A binder to this site on a bacterial HNH endonuclease faces a mixed chemical problem. Exposed phenylalanines and aliphatic side chains lie among arginines and acidic residues, so it must cover greasy surface without stranding charges away from water or a partner.

The target sequence, possibly a single domain, was: MTTTTSDFRNELIRLLAKAQEFGFIAVDINAGQIHRRVGDYPGKDHRMPACCAAMLGTMTLDDEIVVQPPSGKGARLTIRYRLPRPPVK

The starting antibody Fv was: VH: QVQLVQSGAEVRKPGASVTVSCKTSGYTITFFEMVWVRQAPGQGLEWMGVINPYKGKAYFAQKFKGRVTLTRDTSTSTVFMELSSLRSDDTAIYYCARLYLVIDDDLPYQYIDFWGQGTLVTVSS VL: DIVMTQSPLSLPVTPGEAASISCRSSQSLVNNNGLNALDWYLQKPGQSPQLLIYLASRRHTGVPHRFSGSGSGTEFTLKISRVEAEDVGVYYCMQSIEGRTFGQGTKVEIK

Computed backbone of the complex, before any changes:
Amino acid sequence: MTTTTSDFRNELIRLLAKAQEFGFIAVDINAGQIHRRVGDYPGKDHRMPACCAAMLGTMTLDDEIVVQPPSGKGARLTIRYRLPRPPVK
Amino acid sequence: QVQLVQSGAEVRKPGASVTVSCKTSGYTITFFEMVWVRQAPGQGLEWMGVINPYKGKAYFAQKFKGRVTLTRDTSTSTVFMELSSLRSDDTAIYYCARLYLVIDDDLPYQYIDFWGQGTLVTVSS
Amino acid sequence: DIVMTQSPLSLPVTPGEAASISCRSSQSLVNNNGLNALDWYLQKPGQSPQLLIYLASRRHTGVPHRFSGSGSGTEFTLKISRVEAEDVGVYYCMQSIEGRTFGQGTKVEIK
């Protein structure tokens, strides 16, 4: 199976790259926003834990969690990402 | 809670300089740009410029180029606006305000989401 | 420079009435992404301004649905469907495609 986490990560990277292209220095990304864009949300087949994992897994020490849902994996998860993104090693 | 708390009122004579500080709390200052806007008594709002507090780079309205300096001190979470060569028509309330970035239908857009309380600067002989 | 012109400059209203404020720019406010870079702010008496509408028509979080914005290019409108006493203050449009320029303001007050 192609991982759902990869789909969410690709969408996240796309939005971050867009904001970075225009010279912005940070952007807030909400998990519900990402999942609606990838698909199947809201709905009973949603993959919100995978979306949240992709968002958390993309963080660096320069990023901040702005909203932490009680479960850690809810649609309210909101992360403030520093721009530009550091180079991949 | 995001807060922008500005320094107190100032009185100056024509030809002097003034610095207004804007101390932030509730977020890390380097994440968002900060604009400065003034409002003369009984008048509308006038944009003065913007600072990128991450890089320290600033841009100004043409009217204020050469007279306005914007700086920041990230260790104290504070932005500073200095206006030099003051004239009596510089009497105004000066506001700092944060630019927030939103993504709307995949497109980035900035708007002003929080304002400081304002600082009255009076220039009189 | 972009000139922003509001009308009317003074707008006395009876509570429960609709209100409409016009904003005109000297040039198109469509930015490089095709978005209308026009925002509306309210400055209540004795307060700092607060955002109502961004991108001509998007309500900012917490703004009551009685506020709506419309328009594109050079002509924009803010409407208040049923004015309440808390809506008094000065309304400003602002362009953000080249620097930032506010309109002159429209003072809304209860008559």
């Amino acid at each position: 199976m192609t991982t759902t986490t990869s789909d969410f990560r690709n969408e996240l990277i796309r939005l971050l790259a867009k904001a970075q292209e225009f010279g912005f220095i940070a952007v807030d990304i909400n998990a519900g926003q990402i999942h609606r864009r990838v698909g199947d949300y809201p709905g009973k087949d949603h993959r919100m834990p995978a979306c949240c994992a992709a968002m958390l897994g993309t963080m660096t020490l320069d990023d901040e969690i702005v909203v932490q849902p009680p479960s850690g994996k809810g649609a309210r998860l909101t992360i403030r990402y520093r721009l530009p993104r550091p180079p991949v090693k | 809670q995001v807060q922008l708390v500005q320094s107190g009122a100032e009185v100056r004579k024509p030809g002097a300089s003034v610095t207004v500080s804007c101390k932030t709390s509730g977020y890390t200052i380097t994440f968002f740009e900060m604009v400065w806007v003034r409002q003369a008594p009984g008048q509308g709002l006038e944009w003065m410029g913007v600072i990128n507090p991450y890089k320290g780079k600033a841009y100004f309205a043409q009217k204020f180029k050469g007279r306005v300096t914007l700086t920041r001190d990230t260790s104290t979470s504070t932005v500073f606006m200095e206006l030099s060569s003051l004239r009596s028509d510089d009497t105004a309330i000066y506001y700092c305000a944060r630019l927030y970035l939103v993504i709307d239908d995949d497109l980035p857009y900035q708007y002003i989401d929080f304002w400081g309380q304002g600082t009255l600067v009076t220039v009189s002989s | 420079d972009i000139v922003m012109t509001q009308s009317p400059l003074s707008l006395p209203v009876t509570p429960g009435e609709a209100a409409s404020i016009s904003c005109r720019s000297s040039q198109s406010l469509v930015n490089n992404n095709g978005l209308n870079a026009l925002d509306w702010y309210l400055q209540k008496p004795g307060q700092s301004p607060q955002l109502l509408i961004y991108l001509a028509s998007r309500r900012h979080t917490g703004v009551p649905h009685r506020f709506s914005g419309s328009g594109s290019g050079t002509e924009f409108t803010l409407k208040i469907s049923r004015v309440e006493a808390e809506d008094v203050g000065v309304y400003y449009c602002m362009q953000s495609i080249e620097g930032r320029t506010f309109g002159q303001g429209t003072k809304v007050e209860i008559k």

All structures and binding outcomes here were computed, and none was measured. Binder residues are marked HC (heavy chain) or LC (light chain), and numbering is sequential along each chain.

In the starting model, CDR-H1 lay against the target's strands around E64, R80 and R82, and CDR-H2 met target I25. CDR-H3 reached from target F24 and D28 to the helical R14 and R37, while CDR-L1 touched target F22. Each mutant was made from the running best and compared with it, and only improvements were carried forward.

With HC F32Y and HC N52H, the predicted grip on the target loosened sharply. HC F32 had rested on target R80, and HC N52 on target I25. Both replacements were larger and may have crowded the interface, but the mutant could not be placed reliably, and neither mutation was tested alone.

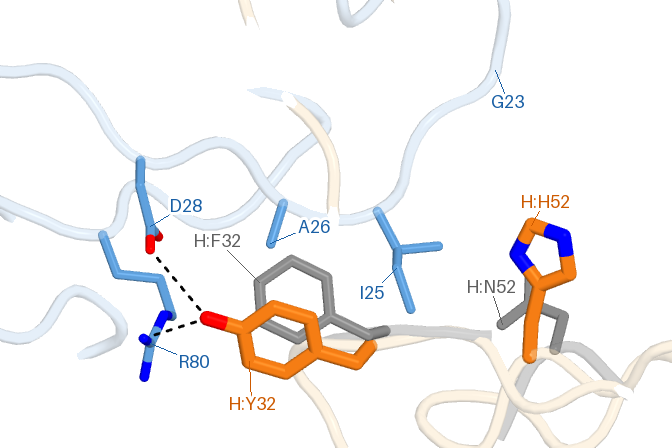
HC F32Y and HC N52H near target I25 and R80, with old side chains gray, new ones orange and target residues blue. In every panel, a dashed line is a polar contact in that particular model; the text counts only contacts that most of the models share.

The mutant with HC N52Y and LC N33S was predicted to associate far less readily. The asparagines had touched target I25 and F22, respectively, and no dependable arrangement emerged for their replacements. A ring at HC 52 may fit poorly, although a second mutation again clouded the cause.

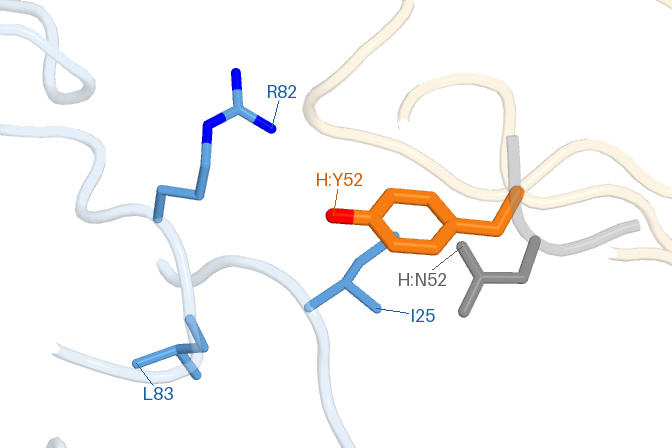
HC N52Y beside target I25, R82 and L83.

HC F31V was predicted to leave the binder much less able to bind. This CDR-H1 phenylalanine had lain against target A26, E64, R80 and R82. The mutant's position was uncertain, but a short, branched valine probably could not cover the hydrocarbon stems of those charged residues as phenylalanine did.

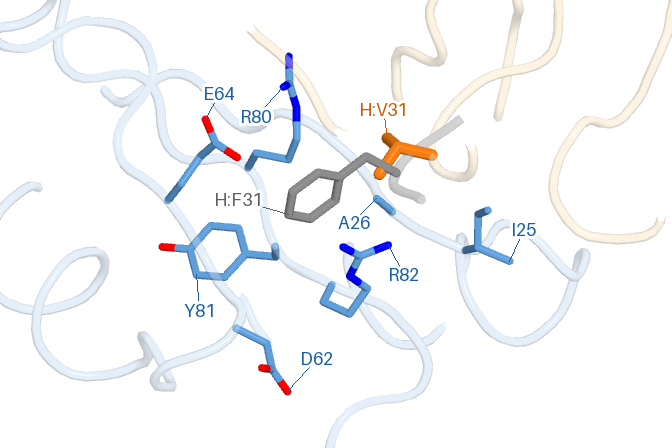
HC F31V among target A26, E64, R80 and R82.

Combining HC N52Y, HC D106W and HC P108Y caused a large loss of computed affinity. Besides altering the contact with target I25, it removed the charge that paired HC D106 with target R14 and R37, and the proline lying on target F22 and F24. Three bulky aromatics may have been too much, but there was no trustworthy complex to inspect.

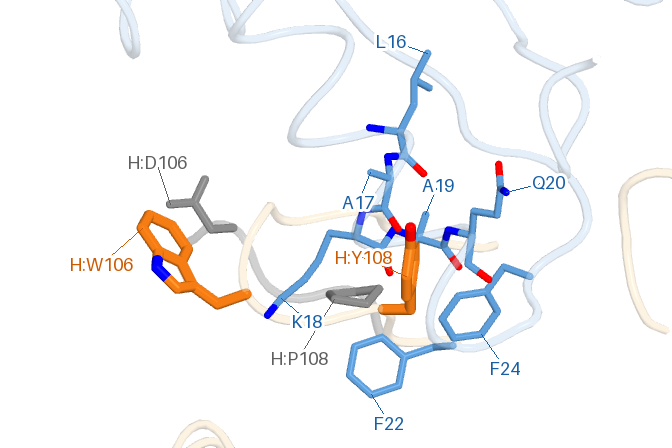
HC P108Y and HC D106W, laid onto the earlier design's pose, near target K18, A19, F22 and F24.

HC F31H greatly loosened the modelled grip. The phenylalanine's contacts with target A26, E64, R80 and R82 again gave way to an uncertain complex. Histidine is flat but smaller and more polar, suggesting that a ring alone was not enough.

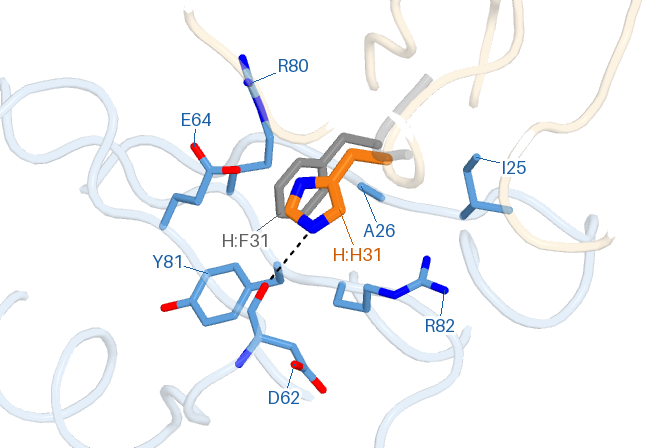
HC F31H among target A26, E64, R80 and R82.

The HC L107G mutant was predicted to associate more readily and became the running best. The leucine had made no lasting contact, and the glycine only grazed target K18, so the benefit was probably indirect, with a more flexible CDR-H3 settling differently. HC I103 gained contact with target L15 and a backbone hydrogen bond to target Q33, and HC D105 paired with target R37. HC D106 lost its salt bridges but also escaped the like charge of target E11.

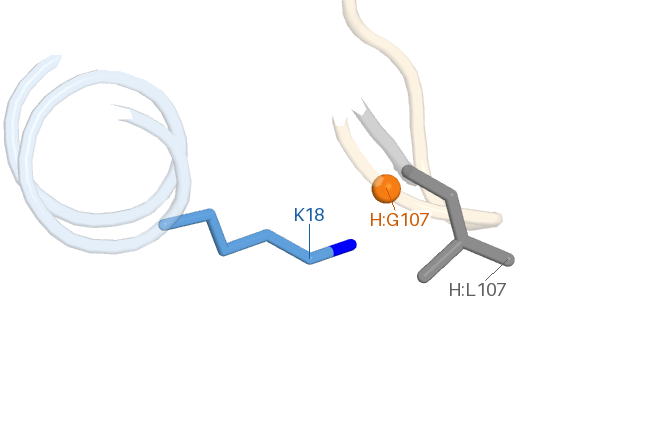
HC L107G beside target K18.

HC F31Y with HC Y54D was expected to leave the binder far less able to bind. HC Y31 kept the phenylalanine's contacts and added a hydrogen bond to the backbone of target D62. In CDR-H2, HC D54 still touched target I25 and replaced packing against target R82 with a salt bridge, while LC N33 lost target F22. These contacts did not explain so large a fall, though stripping water from the new polar groups may have been costly.

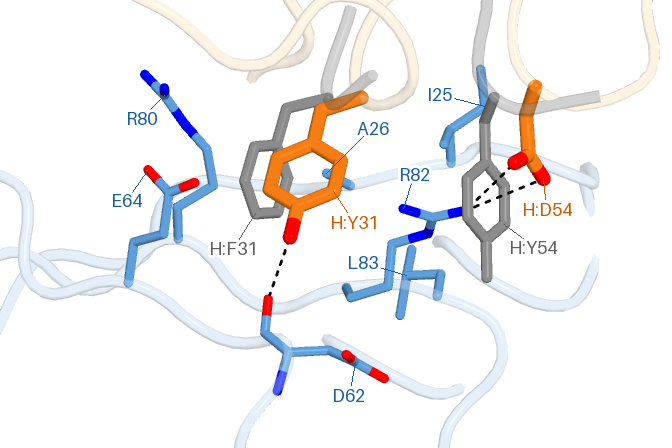
HC F31Y and HC Y54D near target I25, D62, E64 and R82.

HC Q110M lowered the computed affinity. Both side chains at this CDR-H3 position rested on target F24, so the contacts offered no explanation.

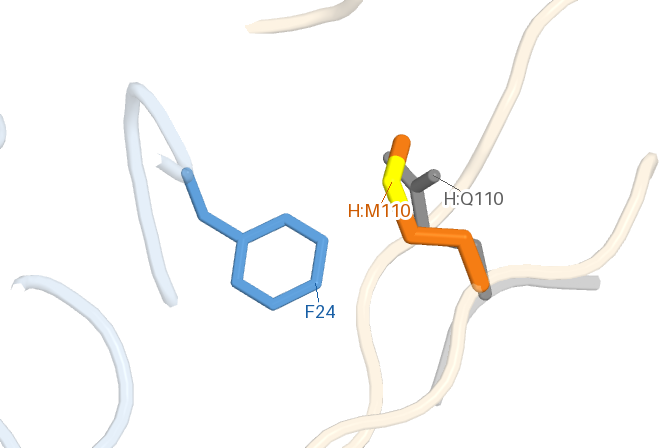
HC Q110M beside target F24.

With HC I103S and HC G107P, the predicted grip became much looser. The isoleucine had nestled among target L15, K18, A19 and V27, with a backbone hydrogen bond to target Q33, whereas serine only brushed the surface. Proline grazed target K18 as glycine had, and HC P108 gained target A19. Lost hydrophobic contact, a stiffer loop or both could have been responsible.

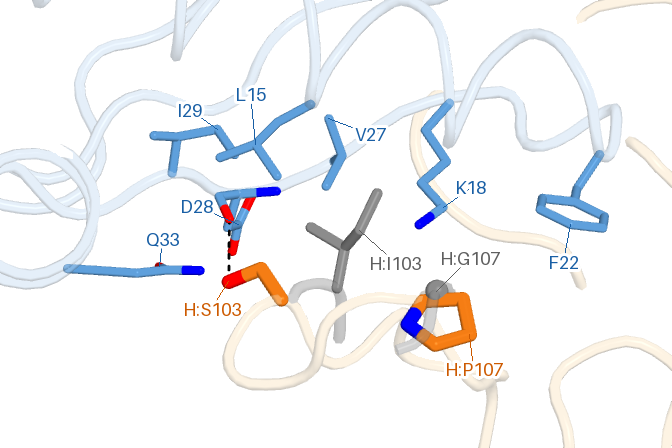
HC I103S and HC G107P near target L15, K18, V27 and Q33.

The mutant with HC D105Q and HC Q110V was predicted to associate about as readily as the running best and was not kept. Glutamine gave up the salt bridge to target R37, while valine reached target F22 as well as F24. HC E33 and HC L99 gained target F24, and HC L101 gained target A19, but HC P108 lost target F24 and LC N33 lost target F22. The gains and losses may have cancelled.

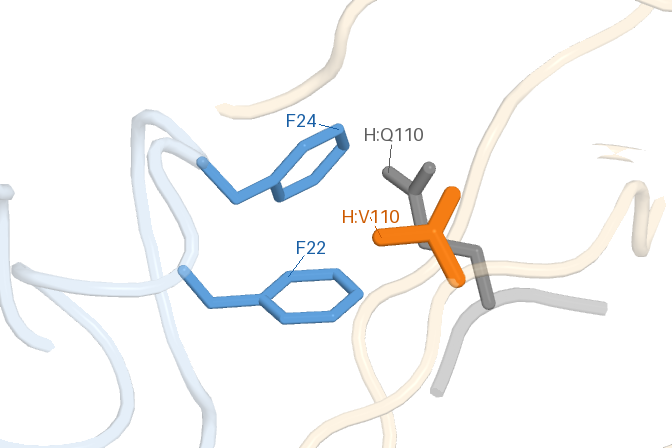
HC Q110V beside target F22 and F24.

HC P108M left the modelled binder about as able to bind, and the running best stood. Proline had covered target F22 and F24, whereas methionine lay against target L15, K18, A19 and F24. Its wider reach was perhaps offset as HC I103 lost target L15 and HC D105 lost its salt bridge to target R37.

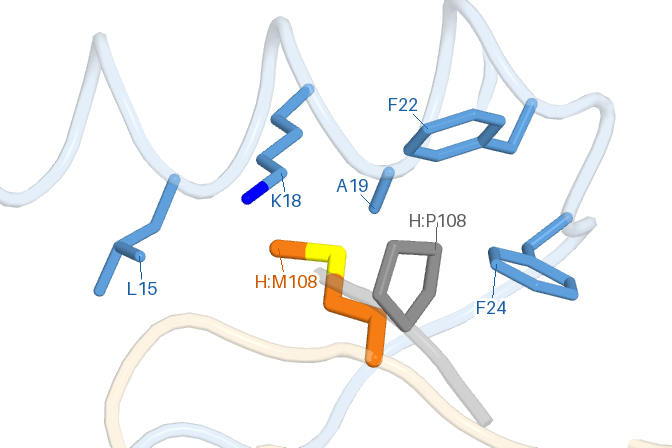
HC P108M among target L15, K18, A19, F22 and F24.

The HC Q110K mutant lost predicted affinity. Lysine lay on target F24 just as glutamine had. A charge may be unwelcome there, but neutral methionine had also fared worse, and the contacts did not reveal why.

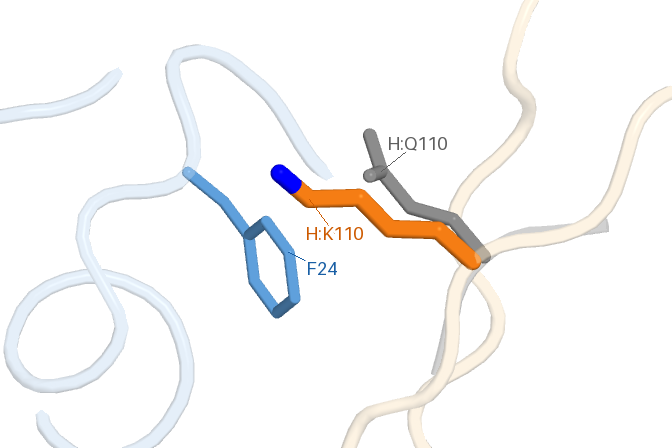
HC Q110K beside target F24.

Together, HC L101S and HC Q110M tightened the computed grip, and both joined the running best. HC L101 had touched target F24 and V27. Serine kept the first contact and added a hydrogen bond to the backbone of target A26, while HC 110 stayed on target F24. Since HC Q110M alone had hurt the same design, the serine appeared to make the difference, perhaps by anchoring the loop to the strand. Whether it needed the methionine was untested.

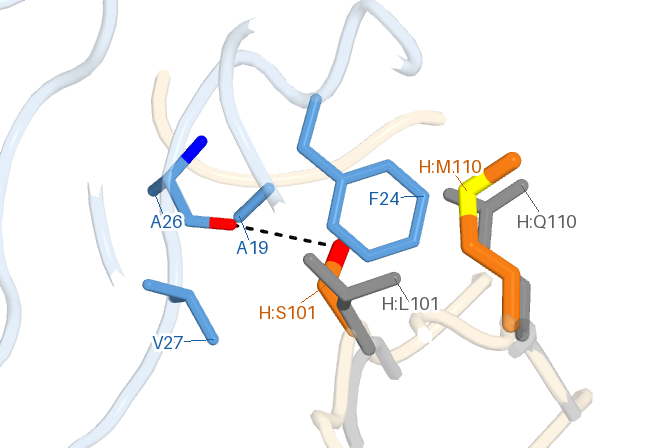
HC L101S and HC Q110M near target F24, A26 and V27.

The mutant with HC D105G, HC P108M and LC N33Q was predicted to associate more readily and became the running best. HC D105 had by then no stable partner, whereas glycine hydrogen-bonded through its backbone to target R37. HC M108 added target A19 to the proline's contacts with target K18, F22 and F24, as HC I103 let go of that alanine. The longer LC Q33 settled onto target F22, which asparagine had only skimmed. No single mutation could be given the credit.

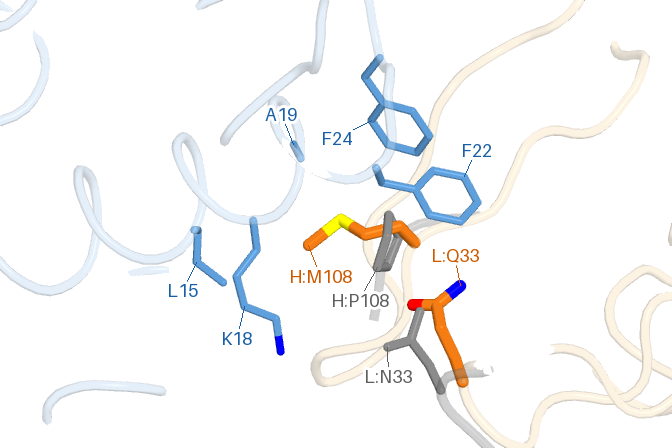
HC P108M and LC N33Q near target K18, A19, F22 and F24.

HC S101A with HC D106I was expected to leave the binder less able to bind. Alanine still touched target F24 but lacked the hydroxyl to bond to target A26. HC D106 had regained its salt bridges to target R14 and R37 and made a backbone hydrogen bond to target K18, whereas isoleucine found no lasting partner. Although HC I103 recovered its bond to target Q33, HC G105 lost target R37, HC M108 lost target A19 and LC Q33 lost target F22. Either mutation could have caused the decline.

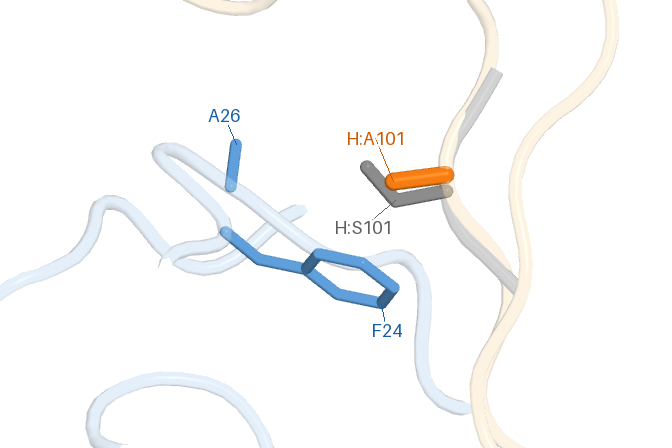
HC S101A beside target F24 and A26.

The overall best design carried HC L101S, HC D105G, HC L107G, HC P108M, HC Q110M and LC N33Q. It was predicted to bind far better than the start, with a confidently modelled interface.

Its sequence was: VH: QVQLVQSGAEVRKPGASVTVSCKTSGYTITFFEMVWVRQAPGQGLEWMGVINPYKGKAYFAQKFKGRVTLTRDTSTSTVFMELSSLRSDDTAIYYCARLYSVIDGDGMYMYIDFWGQGTLVTVSS VL: DIVMTQSPLSLPVTPGEAASISCRSSQSLVNNQGLNALDWYLQKPGQSPQLLIYLASRRHTGVPHRFSGSGSGTEFTLKISRVEAEDVGVYYCMQSIEGRTFGQGTKVEIK

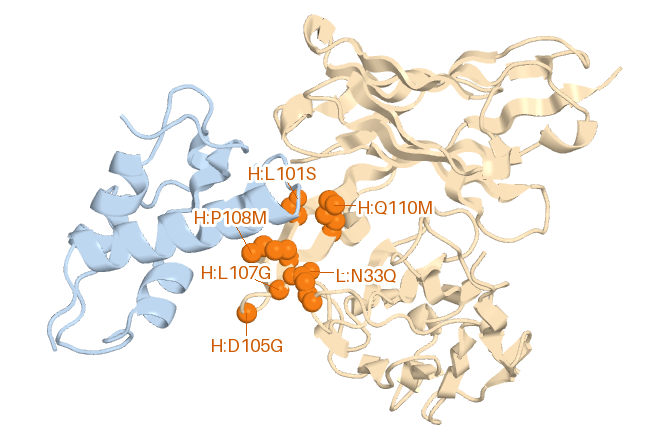
The final complex, with the target pale blue, the binder pale orange and the side chains that differ from the start as orange spheres.

Along the target's strands, the predictions favored phenylalanine at HC 31, supported by hydrogen bonds from HC T28, HC T30 and HC Y100 to target E64, R82 and D28, respectively. In CDR-H3 they favored a small hydroxyl at HC 101 for the backbone of target A26, an aliphatic side chain at HC 103 for target L15 and V27, and glycine at HC 107. The best model also met target R14 and R37 with an acid at HC 106, beside glycine at HC 105. It covered target F22 and F24 with LC Q33 and methionines at HC 108 and HC 110, though neither methionine helped alone.

The predictions argued against smaller or more polar residues at HC 31 and lysine at HC 110. Less certainly, because these mutations came in combinations, they disfavored rings at HC 52, aspartate at HC 54, serine at HC 103, hydrophobic residues at HC 106 and proline at HC 107.